Side-chain substitutions in a minibinder against a HicB-like antitoxin protein

A phenylalanine on a helix of the target was the landmark of this binding site, with methionine, lysine and arginine side chains of the starting binder gathered around it. The target was a HicB-like antitoxin of toxin-antitoxin system domain-containing protein from Cyanophyceae, possibly a single domain of it, and the binder was a helical minibinder of 91 residues.

Target sequence: MHYVVVIEKADSNYSAYVPDLPGCVTTGATLEEVKQMIAEAIEFHIEGMLEDGLPIPKPTSIAHEVEVANYSKT

Starting binder sequence: SPAAEEERKKQNSKFAAFIDKLAAKIAKEYKKDPDISEKFIDEMADLVEEAAKEIDSAAMRNVYGPGASPEQARKNAKYFIKGLIKMIKRQ

This is the structural model for those sequences.
Amino acid sequence: MHYVVVIEKADSNYSAYVPDLPGCVTTGATLEEVKQMIAEAIEFHIEGMLEDGLPIPKPTSIAHEVEVANYSKT
Amino acid sequence: SPAAEEERKKQNSKFAAFIDKLAAKIAKEYKKDPDISEKFIDEMADLVEEAAKEIDSAAMRNVYGPGASPEQARKNAKYFIKGLIKMIKRQ
């Protein structure tokens, strides 16, 4: 089972969230750290839902990358 | 645009600062009483609700769930708080 994770850069760290699991959000000082933190957060989030007898949301989000003109070379 | 990118970074930084503040409050409470109460979780959920009024970032919107009813948004915020507590306990 694979959940999509979105990672956003801030001034000095990163945040990550899971569109299909509302409330599943973390931060990390580095990209590597935030990847680890969100994986743990997903596990804890699912544990909490199971403890509450709630159905686990199925991963329905899809990440799609689109290449655009090279505006960053200005 | 550079202006739009700067605004996104600003909002992301406000979110990160809020998470640091929240984590510090949880760590302090955990040091005092490792058996964190539902009352404390409700208090932290109140802080999340107030922060949501001031922070316009995708991460913040996902804490409560975009389009969620007020009741569901509160539940999502509590799951967020409980997740933070579990992560702090492990660190």

All structures and all changes in binding were computed predictions, and none was checked by experiment.

Helix 4 of the binder lay along the target helix bearing that phenylalanine, F44, and the acidic E40, E47, E51 and D52. Binder helix 1 met the target strands around S15, V25 and T27 and the loop at D11, while binder helix 3 reached target Y17 and G23. Each variant was made from the best design so far, called the reference, and compared with it.

The first mutation, A16I, enlarged an alanine in binder helix 1 that only grazed target N13. It was predicted to be advantageous, and the variant became the reference. The isoleucine rested against target N13, Y14, S15 and T27, and nearby binder N12 gained hydrogen bonds to target S15 and the E8 backbone. The larger side chain probably filled space over the strands that a methyl group could not reach.

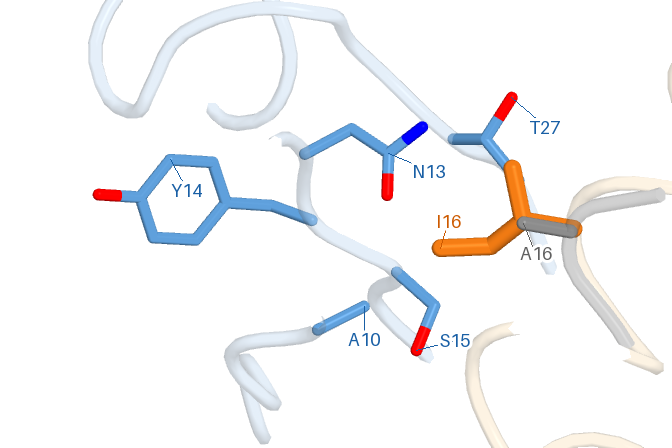
A16I beside target A10, N13, Y14, S15 and T27, with the old side chain in gray, the new one in orange and target residues in blue. Here and below, any dashes link polar atoms that lie close in one sampled model; the description keeps to bonds found in a majority of the models.

In binder helix 4, G83T put a side chain where glycine had made scant contact with target F44. Predicted binding was improved, and the mutation was carried forward. The threonine fitted against target A41 and F44, which suggests that glycine had left a gap between the two helices that a small branched residue could close.

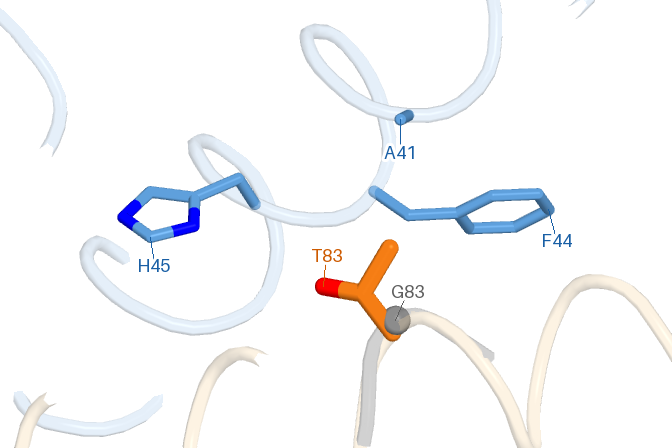
G83T with target A41, F44 and H45.

N76Y replaced an asparagine of binder helix 4 that leaned on target P22. The change was predicted to be tolerated, and the reference stayed as it was. Tyrosine touched the same proline and found no further partner, while the backbone hydrogen bond between binder V63 and target G23 was lost. Extra bulk apparently had little to offer at this loop.

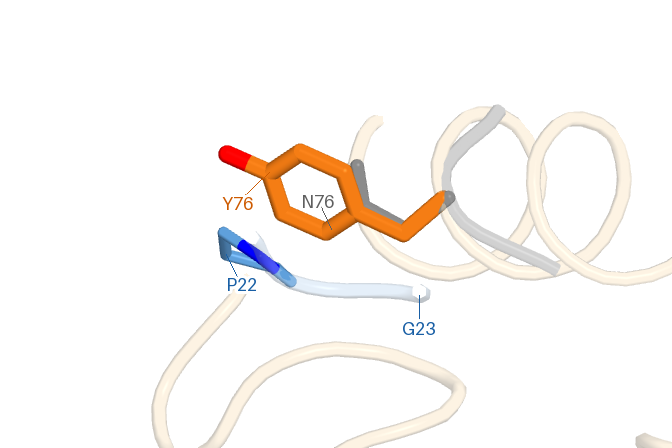
N76Y next to target P22 and G23.

I19Y introduced an aromatic ring into binder helix 1, where isoleucine had contacted target T27. The variant was superior by the score and took over as the reference. Tyrosine lay across both T26 and T27 of the target, and binder N12 picked up contact with target E8. A long, flat ring with a polar tip plausibly suited these threonines, which offer both methyl and hydroxyl groups.

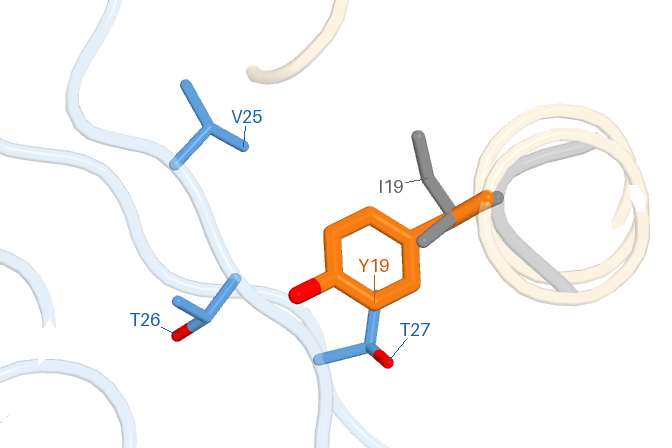
I19Y against target V25, T26 and T27.

Y19L then exchanged that binder tyrosine, with its contacts to target T26 and T27, for leucine. Predicted binding was greatly reduced, so tyrosine was retained. Leucine still touched both threonines, but contacts disappeared elsewhere, including those of binder N12 with target E8 and binder Y79 with target H45. The local contacts did not explain so large a drop. Since isoleucine also ranked below tyrosine, the ring or its hydroxyl may have helped to seat the binder as a whole.

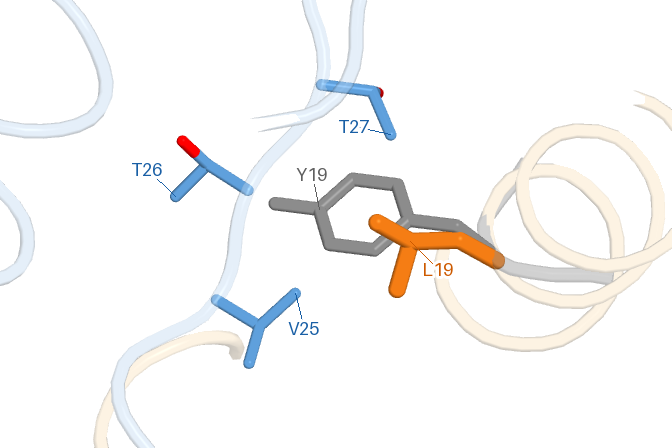
Y19L with target V25, T26 and T27.

The mutation N62D placed a negative charge in binder helix 3, where asparagine touched target Y17 and shared a backbone hydrogen bond with target G23. Predicted binding was essentially unchanged, and the mutation was not adopted. Aspartate kept both interactions, touched target V25 and added hydrogen bonds to the target backbone at G23 and C24. However, binder V63 lost its own bond to target G23, so gains and losses may have cancelled.

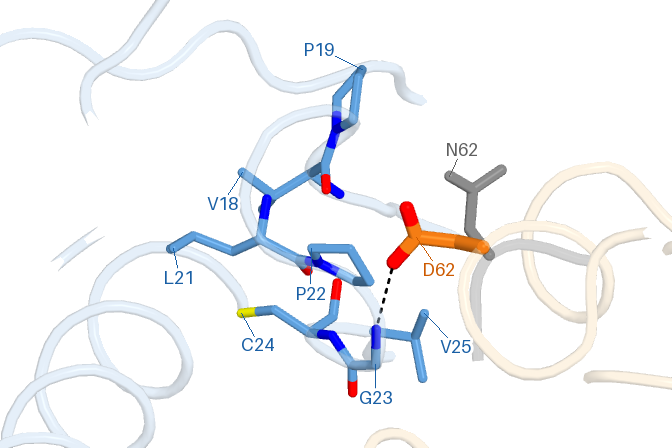
N62D among target V18, P19 and L21 through V25.

M87R altered a methionine of binder helix 4 that was nestled among target T26, M37, E40, A41 and F44. The variant scored about level with the reference, which kept methionine. Arginine held on to target M37, formed hydrogen bonds to its backbone and to target T26, and made a salt bridge with target E40. These polar interactions seemed to compensate for the packing given up at target A41 and F44.

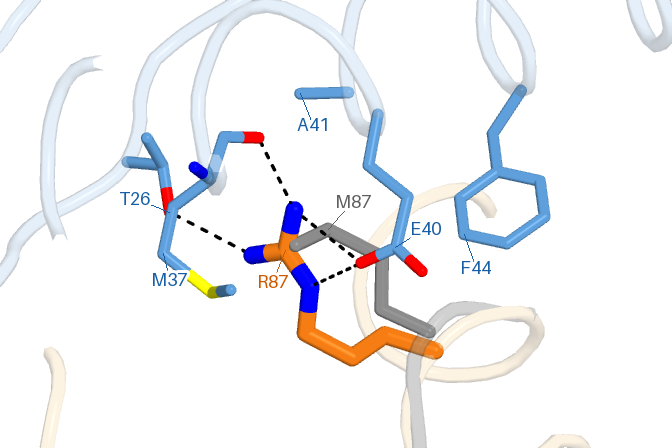
M87R surrounded by target T26, M37, E40, A41 and F44.

With I16N, a polar residue of similar size replaced the binder isoleucine that covered target N13, Y14, S15 and T27. This was predicted to be tolerated, and isoleucine remained in the reference. Asparagine touched target N13 and T27 and hydrogen-bonded to the former, while the bonds of binder N12 were rearranged. The earlier gain over alanine therefore probably owed more to size than to hydrophobicity.

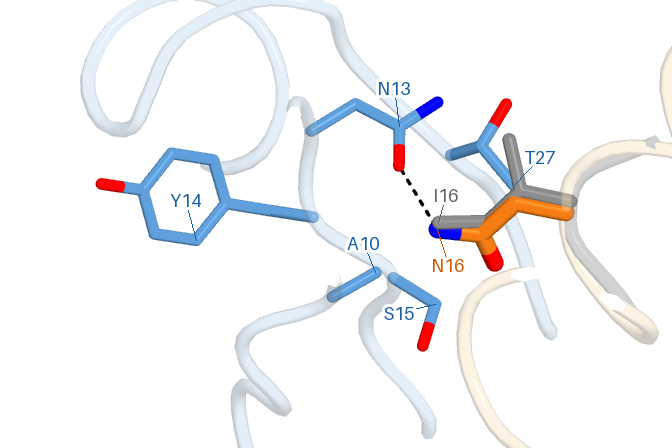
I16N near target A10, N13, Y14, S15 and T27.

Y79R changed a tyrosine in binder helix 4 that lay against target H45, G48, M49 and L54 and hydrogen-bonded to target D52. Predicted binding was improved, making this variant the new reference. Arginine stayed against target H45 and M49, bonded to the backbone of target G48 and formed a salt bridge with target D52. Binder K82 also paired with that aspartate, and binder T83 gained packing and a hydrogen bond with target H45. Arginine likely suited this acidic end of the target helix because it supplied charge while its long stem preserved some packing.

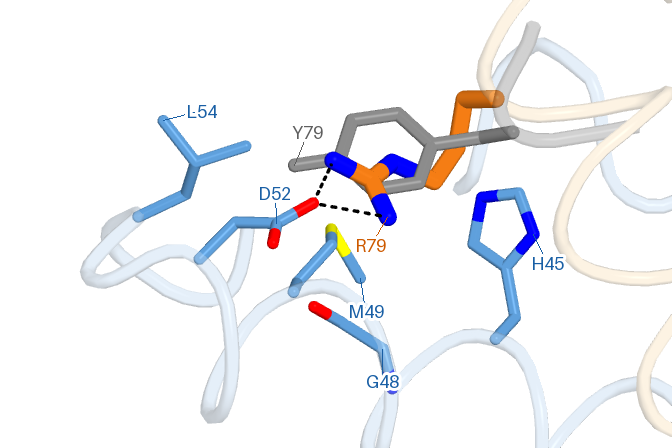
Y79R facing target H45, G48, M49, D52 and L54.

N62F brought a ring to the binder asparagine that sat against target Y17 and bonded to target G23. The variant was neither superior nor inferior by the score and was set aside. Phenylalanine kept those contacts and also reached target P19. Asparagine, aspartate and phenylalanine all made the same backbone-to-backbone hydrogen bond, which may be why the side chain mattered so little.

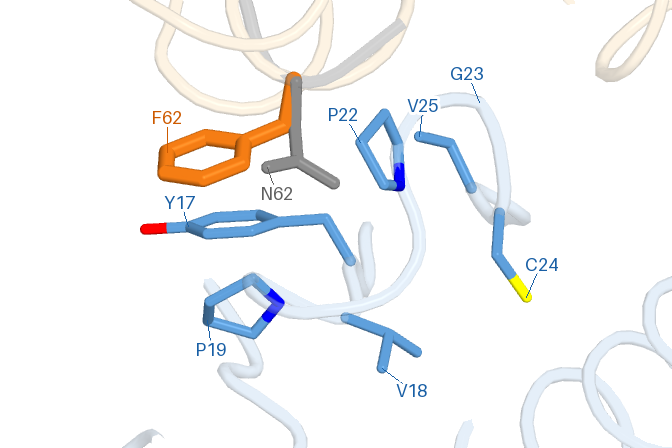
N62F with target Y17, V18, P19 and P22 through V25.

In F80L, a smaller hydrophobic residue replaced the phenylalanine of binder helix 4 that covered target G23 and V25. Predicted binding was about the same, and the reference kept phenylalanine. Leucine touched only target V25, while several contacts of binder helix 1 shifted. Nonpolar contact with the valine appeared to be sufficient here, even without a ring.

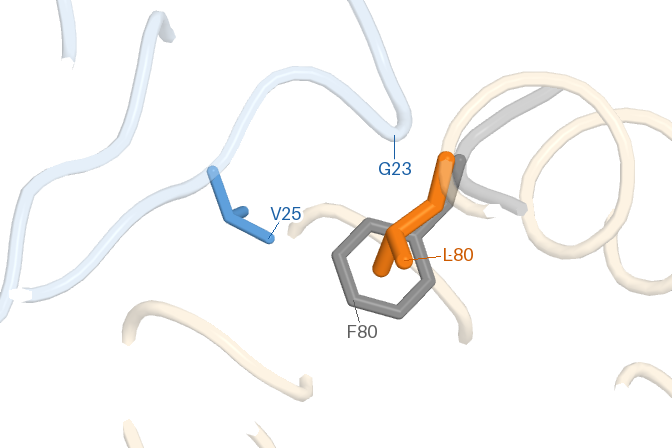
F80L beside target G23 and V25.

R90A cut back an arginine near the end of binder helix 4 that rested on target F44. The truncation was predicted to be tolerated but was not carried forward. Alanine still touched target F44. Elsewhere, binder Y19 lost a hydrogen bond to target T26 as binder M87 came into contact with that threonine. Neither the length nor the charge of the arginine seemed to contribute much.

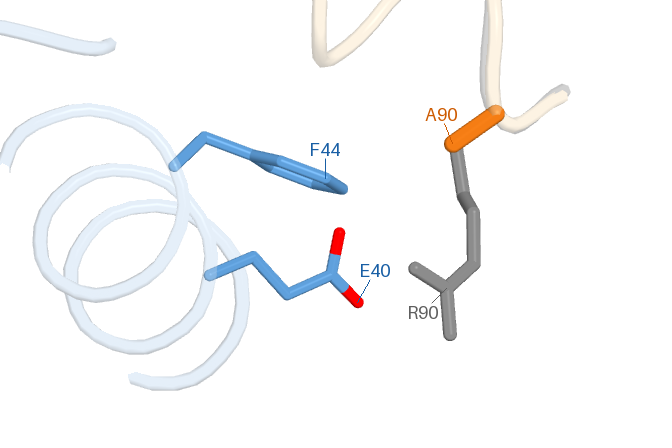
R90A with target E40 and F44.

D20Q removed the charge from an aspartate of binder helix 1 that only brushed target T27. Predicted binding was unchanged, as was the reference. Glutamine made similarly faint contact with target N13, so the position probably lay too far toward the rim of the interface for either residue to matter.

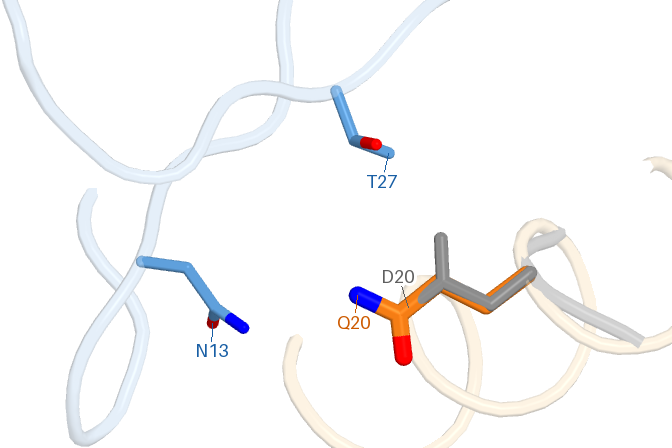
D20Q near target N13 and T27.

R79F substituted a nonpolar ring for the binder arginine that engaged target H45, G48, M49 and D52. The mutation was predicted to be damaging, and arginine stayed. Phenylalanine spread over target H45, G48, M49 and L54, much as tyrosine had, but offered nothing to target D52. The salt bridge from binder K82 to that aspartate and the hydrogen bond from binder T83 to target H45 also vanished. With both aromatic residues ranked below arginine, this polar network appeared to be worth more than broader packing.

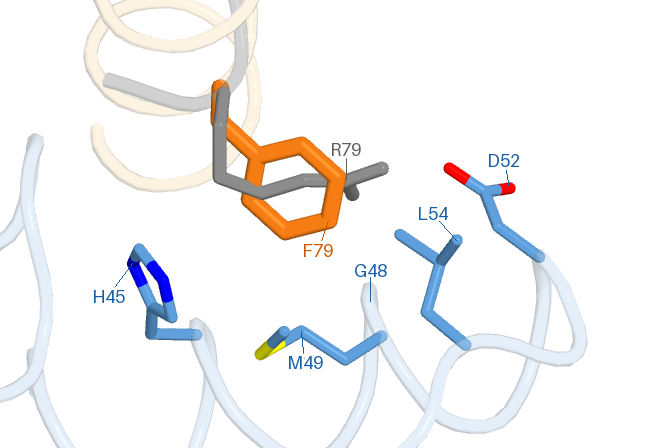
R79F facing target H45, G48, M49, D52 and L54.

N12L replaced an asparagine of binder helix 1 that touched target E8 and A10 and hydrogen-bonded to target S15 and the backbone of target E8 and K9. The variant was comparable by the score and did not displace the reference. Leucine lay against target E8, K9 and A10 without those bonds, and binder S13 lost its bonds to target D11. New salt bridges, from binder R8 to target E8 and from binder K9 to target D11, may have made up the difference.

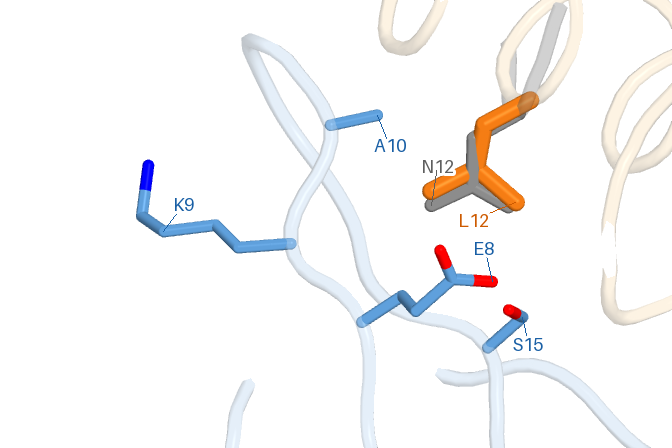
N12L alongside target E8, K9, A10 and S15.

M87N put a short polar residue in place of the binder methionine, which in this reference contacted target M37, A41 and F44. The variant was inferior by the score and was dropped. Asparagine retained only the contact with target F44. It was presumably too short and polar to fill this largely hydrophobic patch and, unlike arginine, made no bonds in exchange.

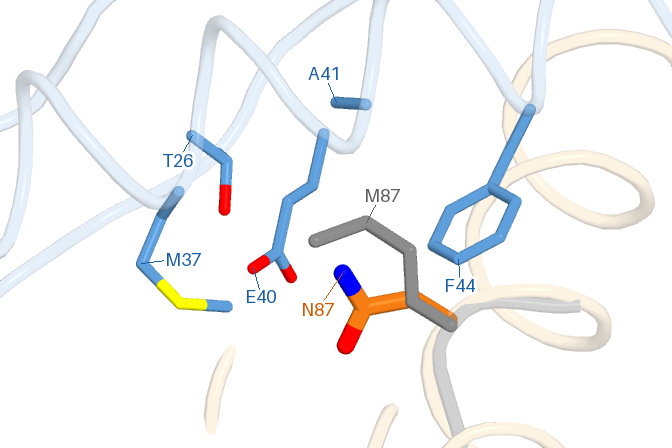
M87N with target T26, M37, E40, A41 and F44.

R90K kept the positive charge at the binder position where arginine leaned on target F44. This left predicted binding much as it was, and arginine was retained. Lysine preserved the contact and added a salt bridge to target E40. The added pair brought no evident benefit, perhaps because water competes for charges at the edge of an interface, and this agreed with the tolerance of alanine there.

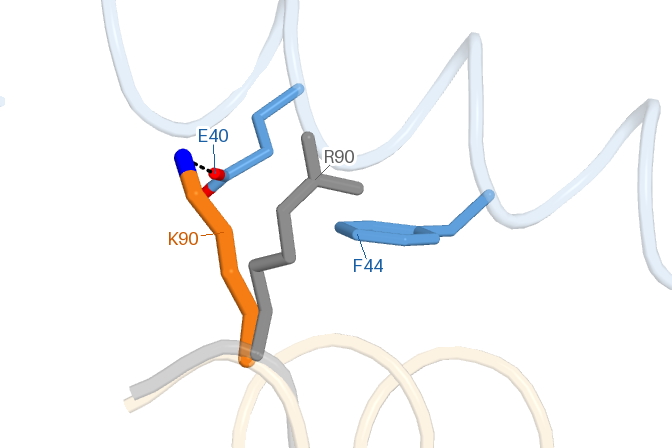
R90K next to target E40 and F44.

M87L exchanged the binder methionine lying against target M37, A41 and F44 for a branched hydrophobic residue. The exchange was predicted to be tolerated, and the reference stood. Leucine reached the same residues and target E40 as well, although binder T83 lost contact with target F44. Methionine, leucine and arginine all reached target M37 whereas asparagine did not, which suggests that spanning the patch was what this position required.

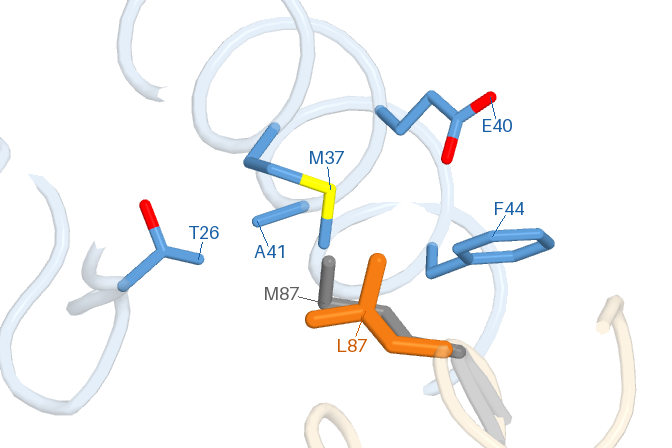
M87L among target T26, M37, E40, A41 and F44.

The best design overall carried A16I, I19Y, Y79R and G83T. It was far superior to the starting design by the score, and its interface was predicted with confidence.

Final binder sequence: SPAAEEERKKQNSKFIAFYDKLAAKIAKEYKKDPDISEKFIDEMADLVEEAAKEIDSAAMRNVYGPGASPEQARKNAKRFIKTLIKMIKRQ

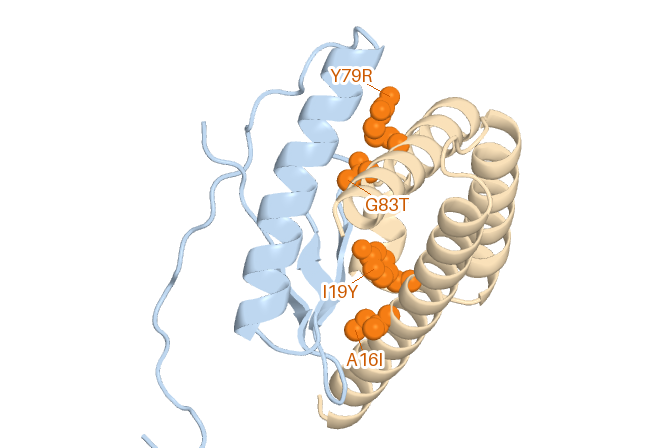
The whole final complex, with the target in pale blue, the binder in pale orange and the side chains that differ from the start as orange spheres.

Along the target strands, the predictions favored tyrosine at binder position 19, covering target T26 and T27, and a residue larger than alanine at position 16, where isoleucine and asparagine both served. Along the target helix, they favored arginine at binder position 79 to pair with target D52, threonine over glycine at position 83 to meet target A41 and F44, and a side chain at position 87 able to reach target M37. Binder positions 12, 20, 62, 76, 80 and 90 accepted the substitutions tried with no clear change in predicted binding, even when contacts were added. The choices to avoid, by these predictions, were an aliphatic residue at binder position 19, as the large penalty for leucine showed, an aromatic ring in place of the charge at position 79, and a short polar residue at position 87.